# Mutating a nanobody against RecX

The surface covered on Regulatory protein RecX, from Vibrionaceae, is mostly helical, with adjoining loops, and mixes acidic side chains with hydrophobic and basic ones. The binder is a nanobody with three binding loops, CDR1 to CDR3. All structures and binding effects here are computed predictions, not experimental findings.

Target: MIVRGILTPLIRWPLLLCHYKQELRQKGLDTLLIEQAIEDLDVDWFEICQQAKEKKFSDSLPVDAKEKAKMIRYLQYRGHSMAVIMEILTS

Starting binder: EVQLQASGGGLVQAGGSLRLSCAASGRTRAGLSRAWFRQAPGKEREFVTAIRRHNGRTSYTDSVKGRFTISRDNAKNTVYLEMNSLKPEDTAVYYCATIRSYLLDYTYEVSDAEYWGQGTQVTVSS

Backbone model:
Amino acid sequence: MIVRGILTPLIRWPLLLCHYKQELRQKGLDTLLIEQAIEDLDVDWFEICQQAKEKKFSDSLPVDAKEKAKMIRYLQYRGHSMAVIMEILTS
Amino acid sequence: EVQLQASGGGLVQAGGSLRLSCAASGRTRAGLSRAWFRQAPGKEREFVTAIRRHNGRTSYTDSVKGRFTISRDNAKNTVYLEMNSLKPEDTAVYYCATIRSYLLDYTYEVSDAEYWGQGTQVTVSS
Repeated sequence: MIVRGILTPLIRWPLLLCHYKQELRQKGLDTLLIEQAIEDLDVDWFEICQQAKEKKFSDSLPVDAKEKAKMIRYLQYRGHSMAVIMEILTS
Repeated sequence: EVQLQASGGGLVQAGGSLRLSCAASGRTRAGLSRAWFRQAPGKEREFVTAIRRHNGRTSYTDSVKGRFTISRDNAKNTVYLEMNSLKPEDTAVYYCATIRSYLLDYTYEVSDAEYWGQGTQVTVSS
């Protein structure tokens, strides 16, 4: 509920969310409220990662290890967890 | 580009059952989350149920919980809606749609849908 308009674009790019939390912490604000607000949204992190992968690459699974590694590096760069990335790229 | 084909509608007596199918085709979007919406005469199209492409999580509008069940067959890229204990109030055109929302356990709005199938009529007589 709190700051939904601010959180919605940030959850689509987890690296930017991390930066936003650091900025608030530098201003002396407790980031626990942000973390709780994200949890209250009940975000499907698999879907967010899937949409990022589809936008950058395609719907298709990687055809070989080289392509898979490229996709992993990109999705890690955006801040997605390895557990989510591997689920997206194997199924 | 995704194409959705809904089928299985018909006329049934109150208390009866129907099974709707929604087959998806398209090169790039197979396996997207799917939802059923319905539109009764003189009313706005409303959310009924959805199933998420990741982990198969489901959600239902309150009025159908316990009576309707959504399921999927990934090999056929098809989603099913089992409708049991049907009531005259369930009479509507039922639409299948794809959903790209990233929120779990949420009822969805018409604006959350990306691609729509043609409707299939369900009529429940008393």

Numbering is sequential along each chain, not by an antibody scheme. Each mutant is made from the reference, the best design so far, and its mutations are kept only if it becomes the new reference.

## 1. R53W+Y102P

Judged against the reference, R53W+Y102P confers diminished predicted binding. In CDR2, R53 forms salt bridges with target E47 and E54. In CDR3, Y102 rests against target T8, I11, R12, E47 and I48 and makes a backbone hydrogen bond with target D44. Tryptophan lacks the charge and proline the backbone NH, but the mutant cannot be placed reliably.

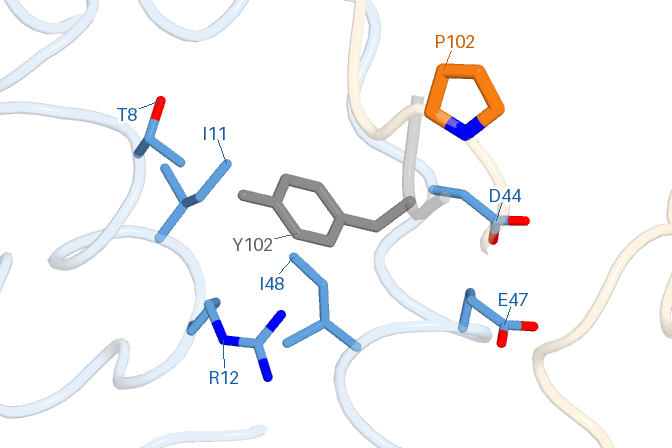
Y102P near target T8, R12 and D44, with the mutant laid onto the earlier pose (old side chain gray, new orange, target blue). The close-ups each come from a single predicted structure, whose polar contacts are dashed; the text counts only contacts that most of the models share.

## 2. H54K+D105R

According to the prediction, H54K+D105R makes the binder worse at holding the target. H54 in CDR2 lies against target F46, E47 and Q50, while D105 in CDR3 sits near the like-charged target D42. Adding positive charge looks complementary, yet no dependable pose emerges to explain the loss.

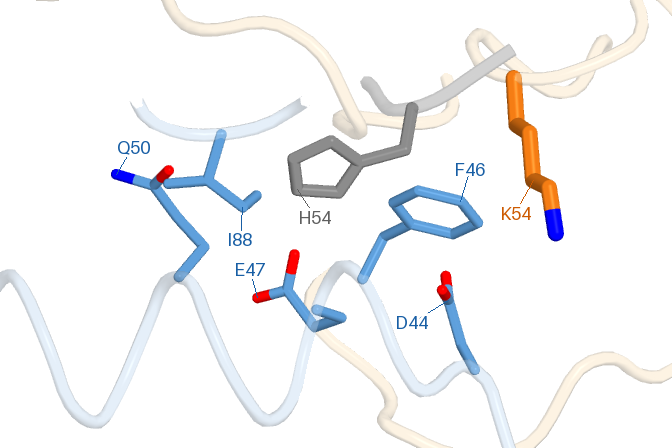
H54K with target F46, E47 and Q50.

## 3. T28Q+Y102R

The predicted outcome of T28Q+Y102R is a large loss of binding. T28 in CDR1 only grazes target D59. The pose is uncertain, but arginine at 102 may be a poor match for a partly hydrophobic site that already holds target R12.

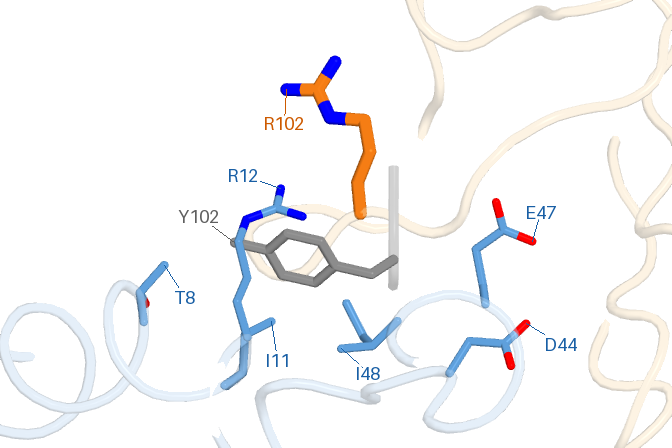
Y102R with target I11, R12 and I48.

## 4. S33A

If S33A is made, binding is predicted to be poorer. This CDR1 serine just brushes target E47, and alanine makes no lasting contact. Binder R29 gains a salt bridge to target D59, but binder R53 loses target Q50 and E54, suggesting an indirect effect on CDR2.

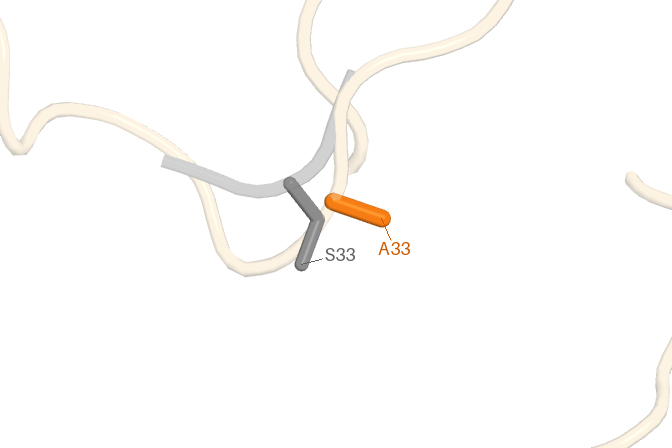
S33A, with the old binder laid onto the new pose and no target residue close enough to draw.

## 5. T28N+R53L

The T28N+R53L mutant is predicted to bind much worse. Leucine cannot replace the salt bridges from R53 to target E47 and E54. That seems costlier than altering the peripheral T28, though the mutations are not separated and the pose is unreliable.

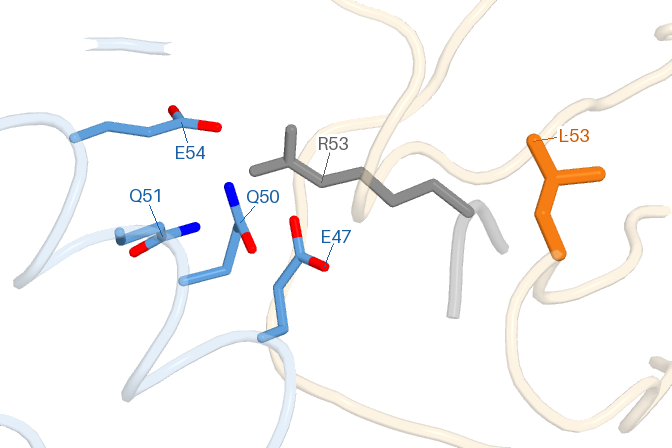
R53L with target E47, Q50 and E54.

## 6. L104Y

Engagement of the target by the L104Y mutant intensifies in the model. Like leucine, this CDR3 tyrosine lies along target D42, V43 and D44 and bonds backbone to backbone with D42. It adds a hydrogen bond to D44, and binder H54 gains one to target Q50. A ring with a hydroxyl plausibly suits this acidic loop. The mutant becomes the reference.

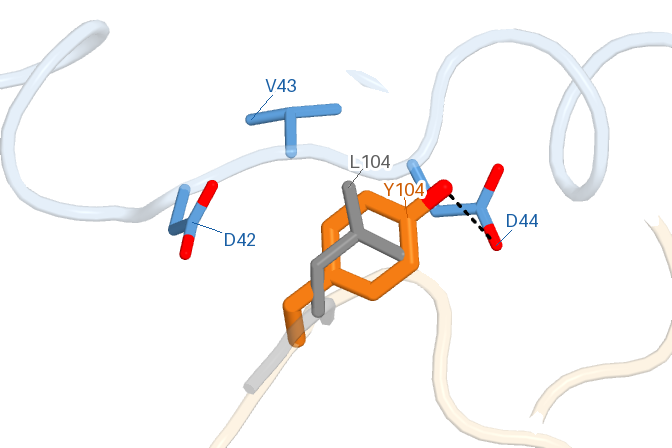
L104Y with target D42, V43 and D44.

## 7. A30S+L103F

Against the reference, A30S+L103F confers improved predicted binding. In CDR3, phenylalanine keeps leucine's contacts with target L41 and V43 and also reaches R4 and I11, probably filling this largely hydrophobic patch more fully. Binder Y102 gains a hydrogen bond to target R12, while S30 in CDR1 comes lightly against target D59 and S91. Neither mutation is isolated, and both enter the reference.

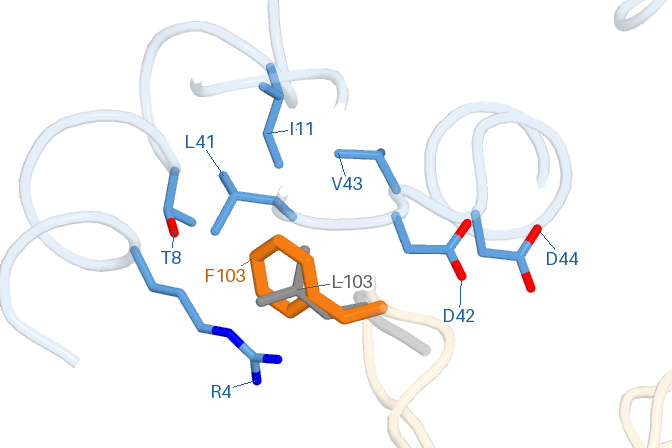
L103F with target R4, I11, L41 and V43.

## 8. S33Y

The model has S33Y making the binder worse at holding the target. Tyrosine only skims target D44. Binder R100 gains a salt bridge to target E47, but binder R53 loses target E47, Q50 and E54. Both a smaller and a larger residue at 33 thus appear to unsettle CDR2.

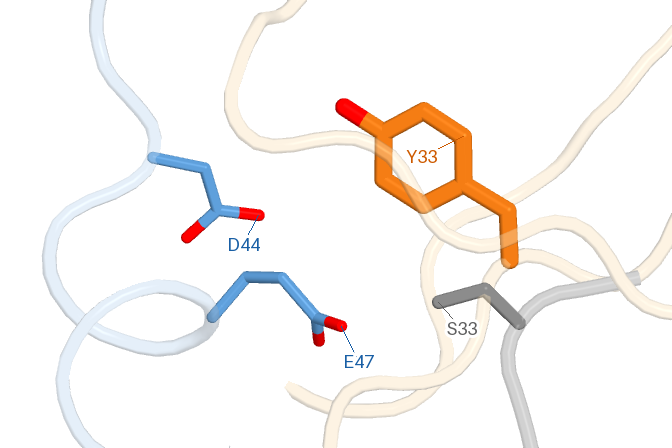
S33Y with target D44 and E47.

## 9. R57K+S101R

The computed result of R57K+S101R is a steep loss of binding. Lysine at 57 in CDR2 gives up arginine's salt bridge with target D42. In CDR3, S101 had slight contact with target E47, whereas arginine approaches target R4 and may be repelled. Neighboring Y102 also loses its hydrogen bond to target R12.

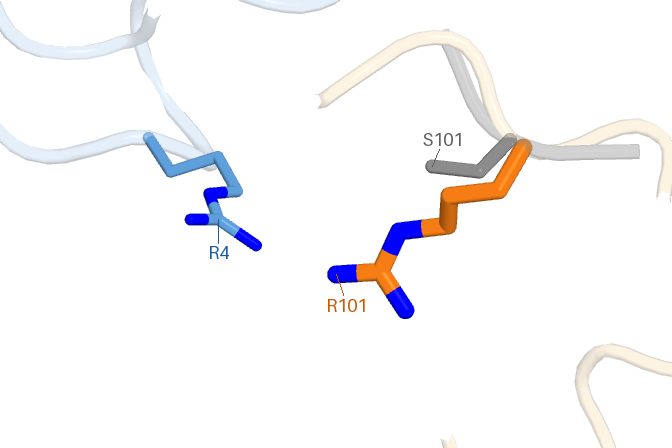
S101R with target R4.

## 10. S101H

With S101H, binding is expected to be far poorer. Histidine makes only glancing contact with target E47 and Q51, while binder R100 loses its hydrogen bond to Q51 and binder Y102 leaves target T8. Together with the arginine mutant, this suggests that bulk at 101 disturbs its neighbors.

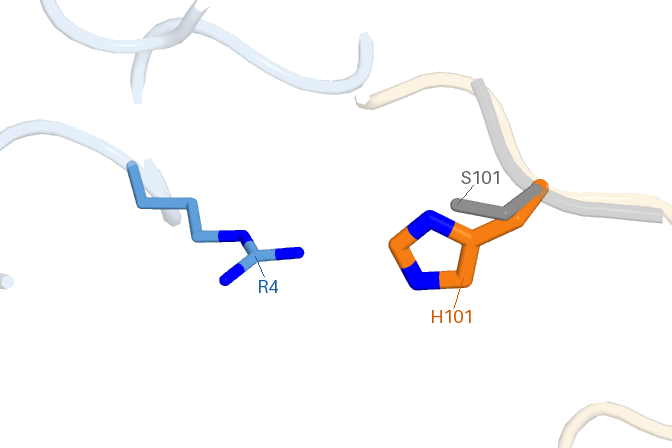
S101H with target R4.

## 11. R100H+Y102N

The R100H+Y102N mutant binds much worse in the prediction. Histidine loses the hydrogen bond to target Q51 and the salt bridge to target E54 made by R100. Asparagine retains none of tyrosine's hold on target T8, R12, I48, Q51 and D44. The binder shifts, perhaps because both side chains are too short.

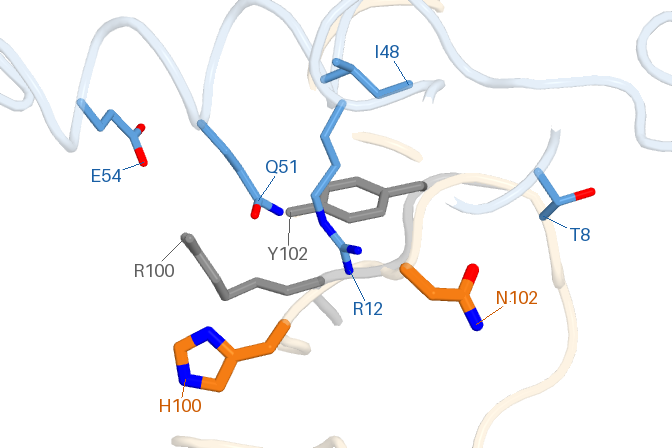
R100H+Y102N with target R12, I48, Q51 and E54.

## 12. S30K+Y104W

Modelled engagement by the S30K+Y104W mutant wanes sharply. K30 makes no stable contact. Tryptophan keeps the backbone bond with target D42 but loses the packing on target V43 and the hydrogen bond to target D44. Binder H54 also loses target E47 and Q50. The larger ring may not fit as tyrosine does.

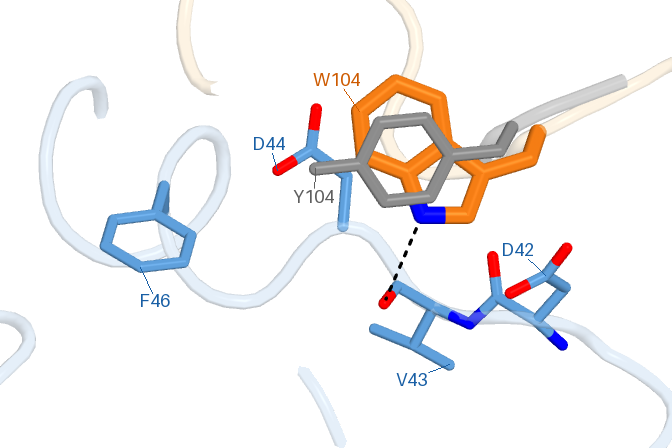
Y104W with target D42, V43, D44 and F46.

## 13. H54R+Y104P

Relative to the reference, H54R+Y104P confers greatly diminished predicted binding. Arginine replaces a ring that sits against target F46 and hydrogen-bonds to target Q50. Proline lacks a backbone NH, which may break the pairing with target D42. Without a trustworthy pose, both explanations remain tentative.

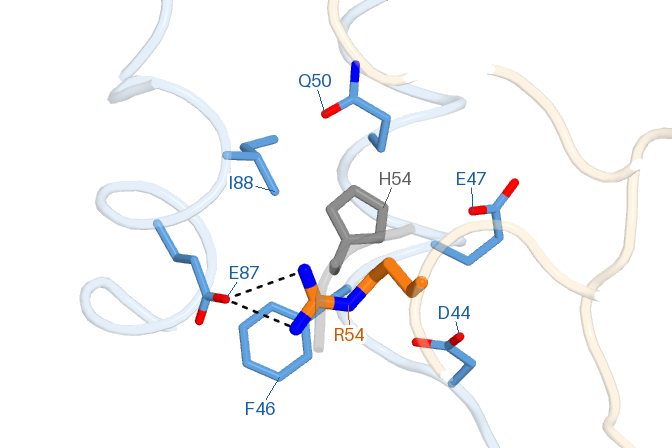
H54R with target F46, E47 and Q50.

## 14. R100K+Y102K

By prediction, R100K+Y102K leaves the binder worse at holding the target. K100 keeps the charge but no steady contact, and K102 only grazes target D44 and E47. The binder moves, and its R52 loses a salt bridge with target D44. Positive charge alone does not seem sufficient here.

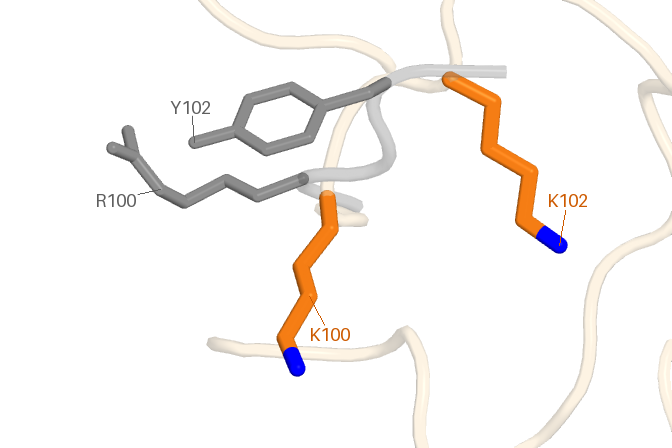
R100K+Y102K, with the old binder laid onto the new pose and no target residue close enough to draw.

## 15. S30K

The predicted outcome of S30K is no real change in binding, so the reference stays. Serine's faint contacts with target D59 and S91 disappear at little cost. This points to Y104W as the main cause of the loss in mutant 12.

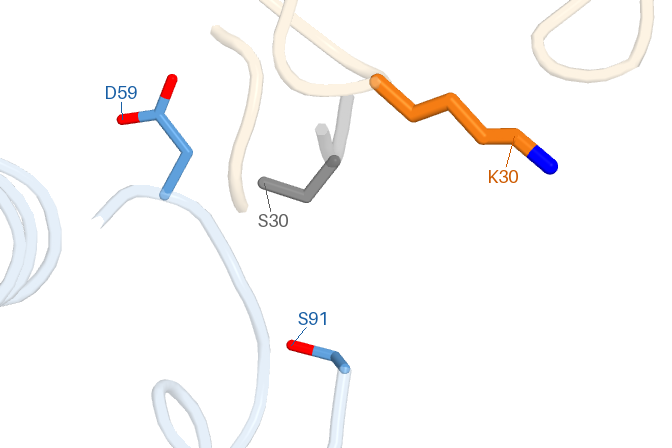
S30K with target D59 and S91.

## 16. S33N+Y102D

If S33N+Y102D is made, modelled binding is far poorer. N33 gains a hydrogen bond to target E47, but aspartate gives up tyrosine's packing and hydrogen bonds, and binder R100 loses target Q51. A short acid beside target E47 probably makes a poor substitute for the ring.

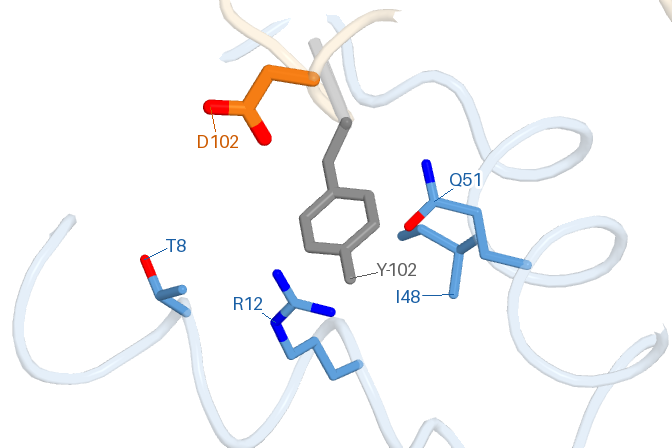
Y102D with target T8, R12, I48 and Q51.

## 17. R29Y+G31P

The R29Y+G31P mutant is predicted to bind better. In CDR1, tyrosine settles against target D59 and S60, which arginine only brushed. Position 31 makes no lasting contact either way, though proline may stiffen the loop. Binder H54 gains target I88, and R100 takes over the salt bridge to target E47 from R53. The two mutations are not separated, and both are kept.

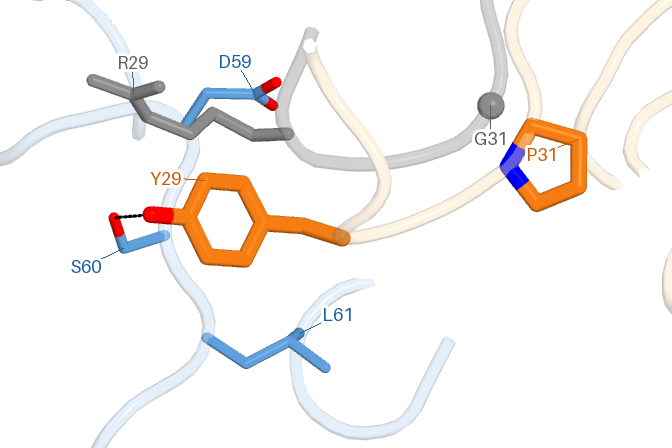
R29Y+G31P with target D59, S60 and L61.

## The resulting design

The best design overall carries R29Y+A30S+G31P+L103F+Y104 chemistry from three accepted mutants: L104Y, A30S+L103F and R29Y+G31P. It is predicted to bind far better than the start, with moderate confidence in the interface.

Final binder: EVQLQASGGGLVQAGGSLRLSCAASGRTYSPLSRAWFRQAPGKEREFVTAIRRHNGRTSYTDSVKGRFTISRDNAKNTVYLEMNSLKPEDTAVYYCATIRSYFYDYTYEVSDAEYWGQGTQVTVSS

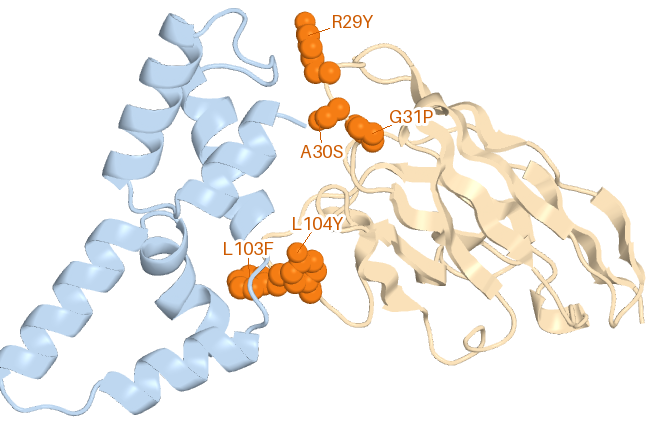
The final complex, with the target pale blue, the binder pale orange and side chains that differ from the start as orange spheres.

## What RecX wants from a binder

The predictions favor three aromatic residues in CDR3. Y102 spans target T8, R12, I48 and Q51, F103 covers target R4, I11, L41 and V43, and Y104 hydrogen-bonds to target D44. The backbones of 102 and 104 pair with target D44 and D42.

Around this core, the favored design uses arginines to meet the target's acids: binder R27 with D59, R52 with D44, R53 with E54, R57 with D42, and R100 with E47 and E54. Binder H54 rests on target F46, Q50 and I88, binder Y29 covers target D59 and S60, and binder D105 pairs with target R4.

The predictions favor keeping serine at binder positions 33 and 101, while 30 tolerates lysine. They disfavor bulk at 101 and tryptophan at 104. Every mutant replacing Y102, R53, H54 or R100, or putting proline in CDR3, also fares worse in the model, though always with a second mutation present.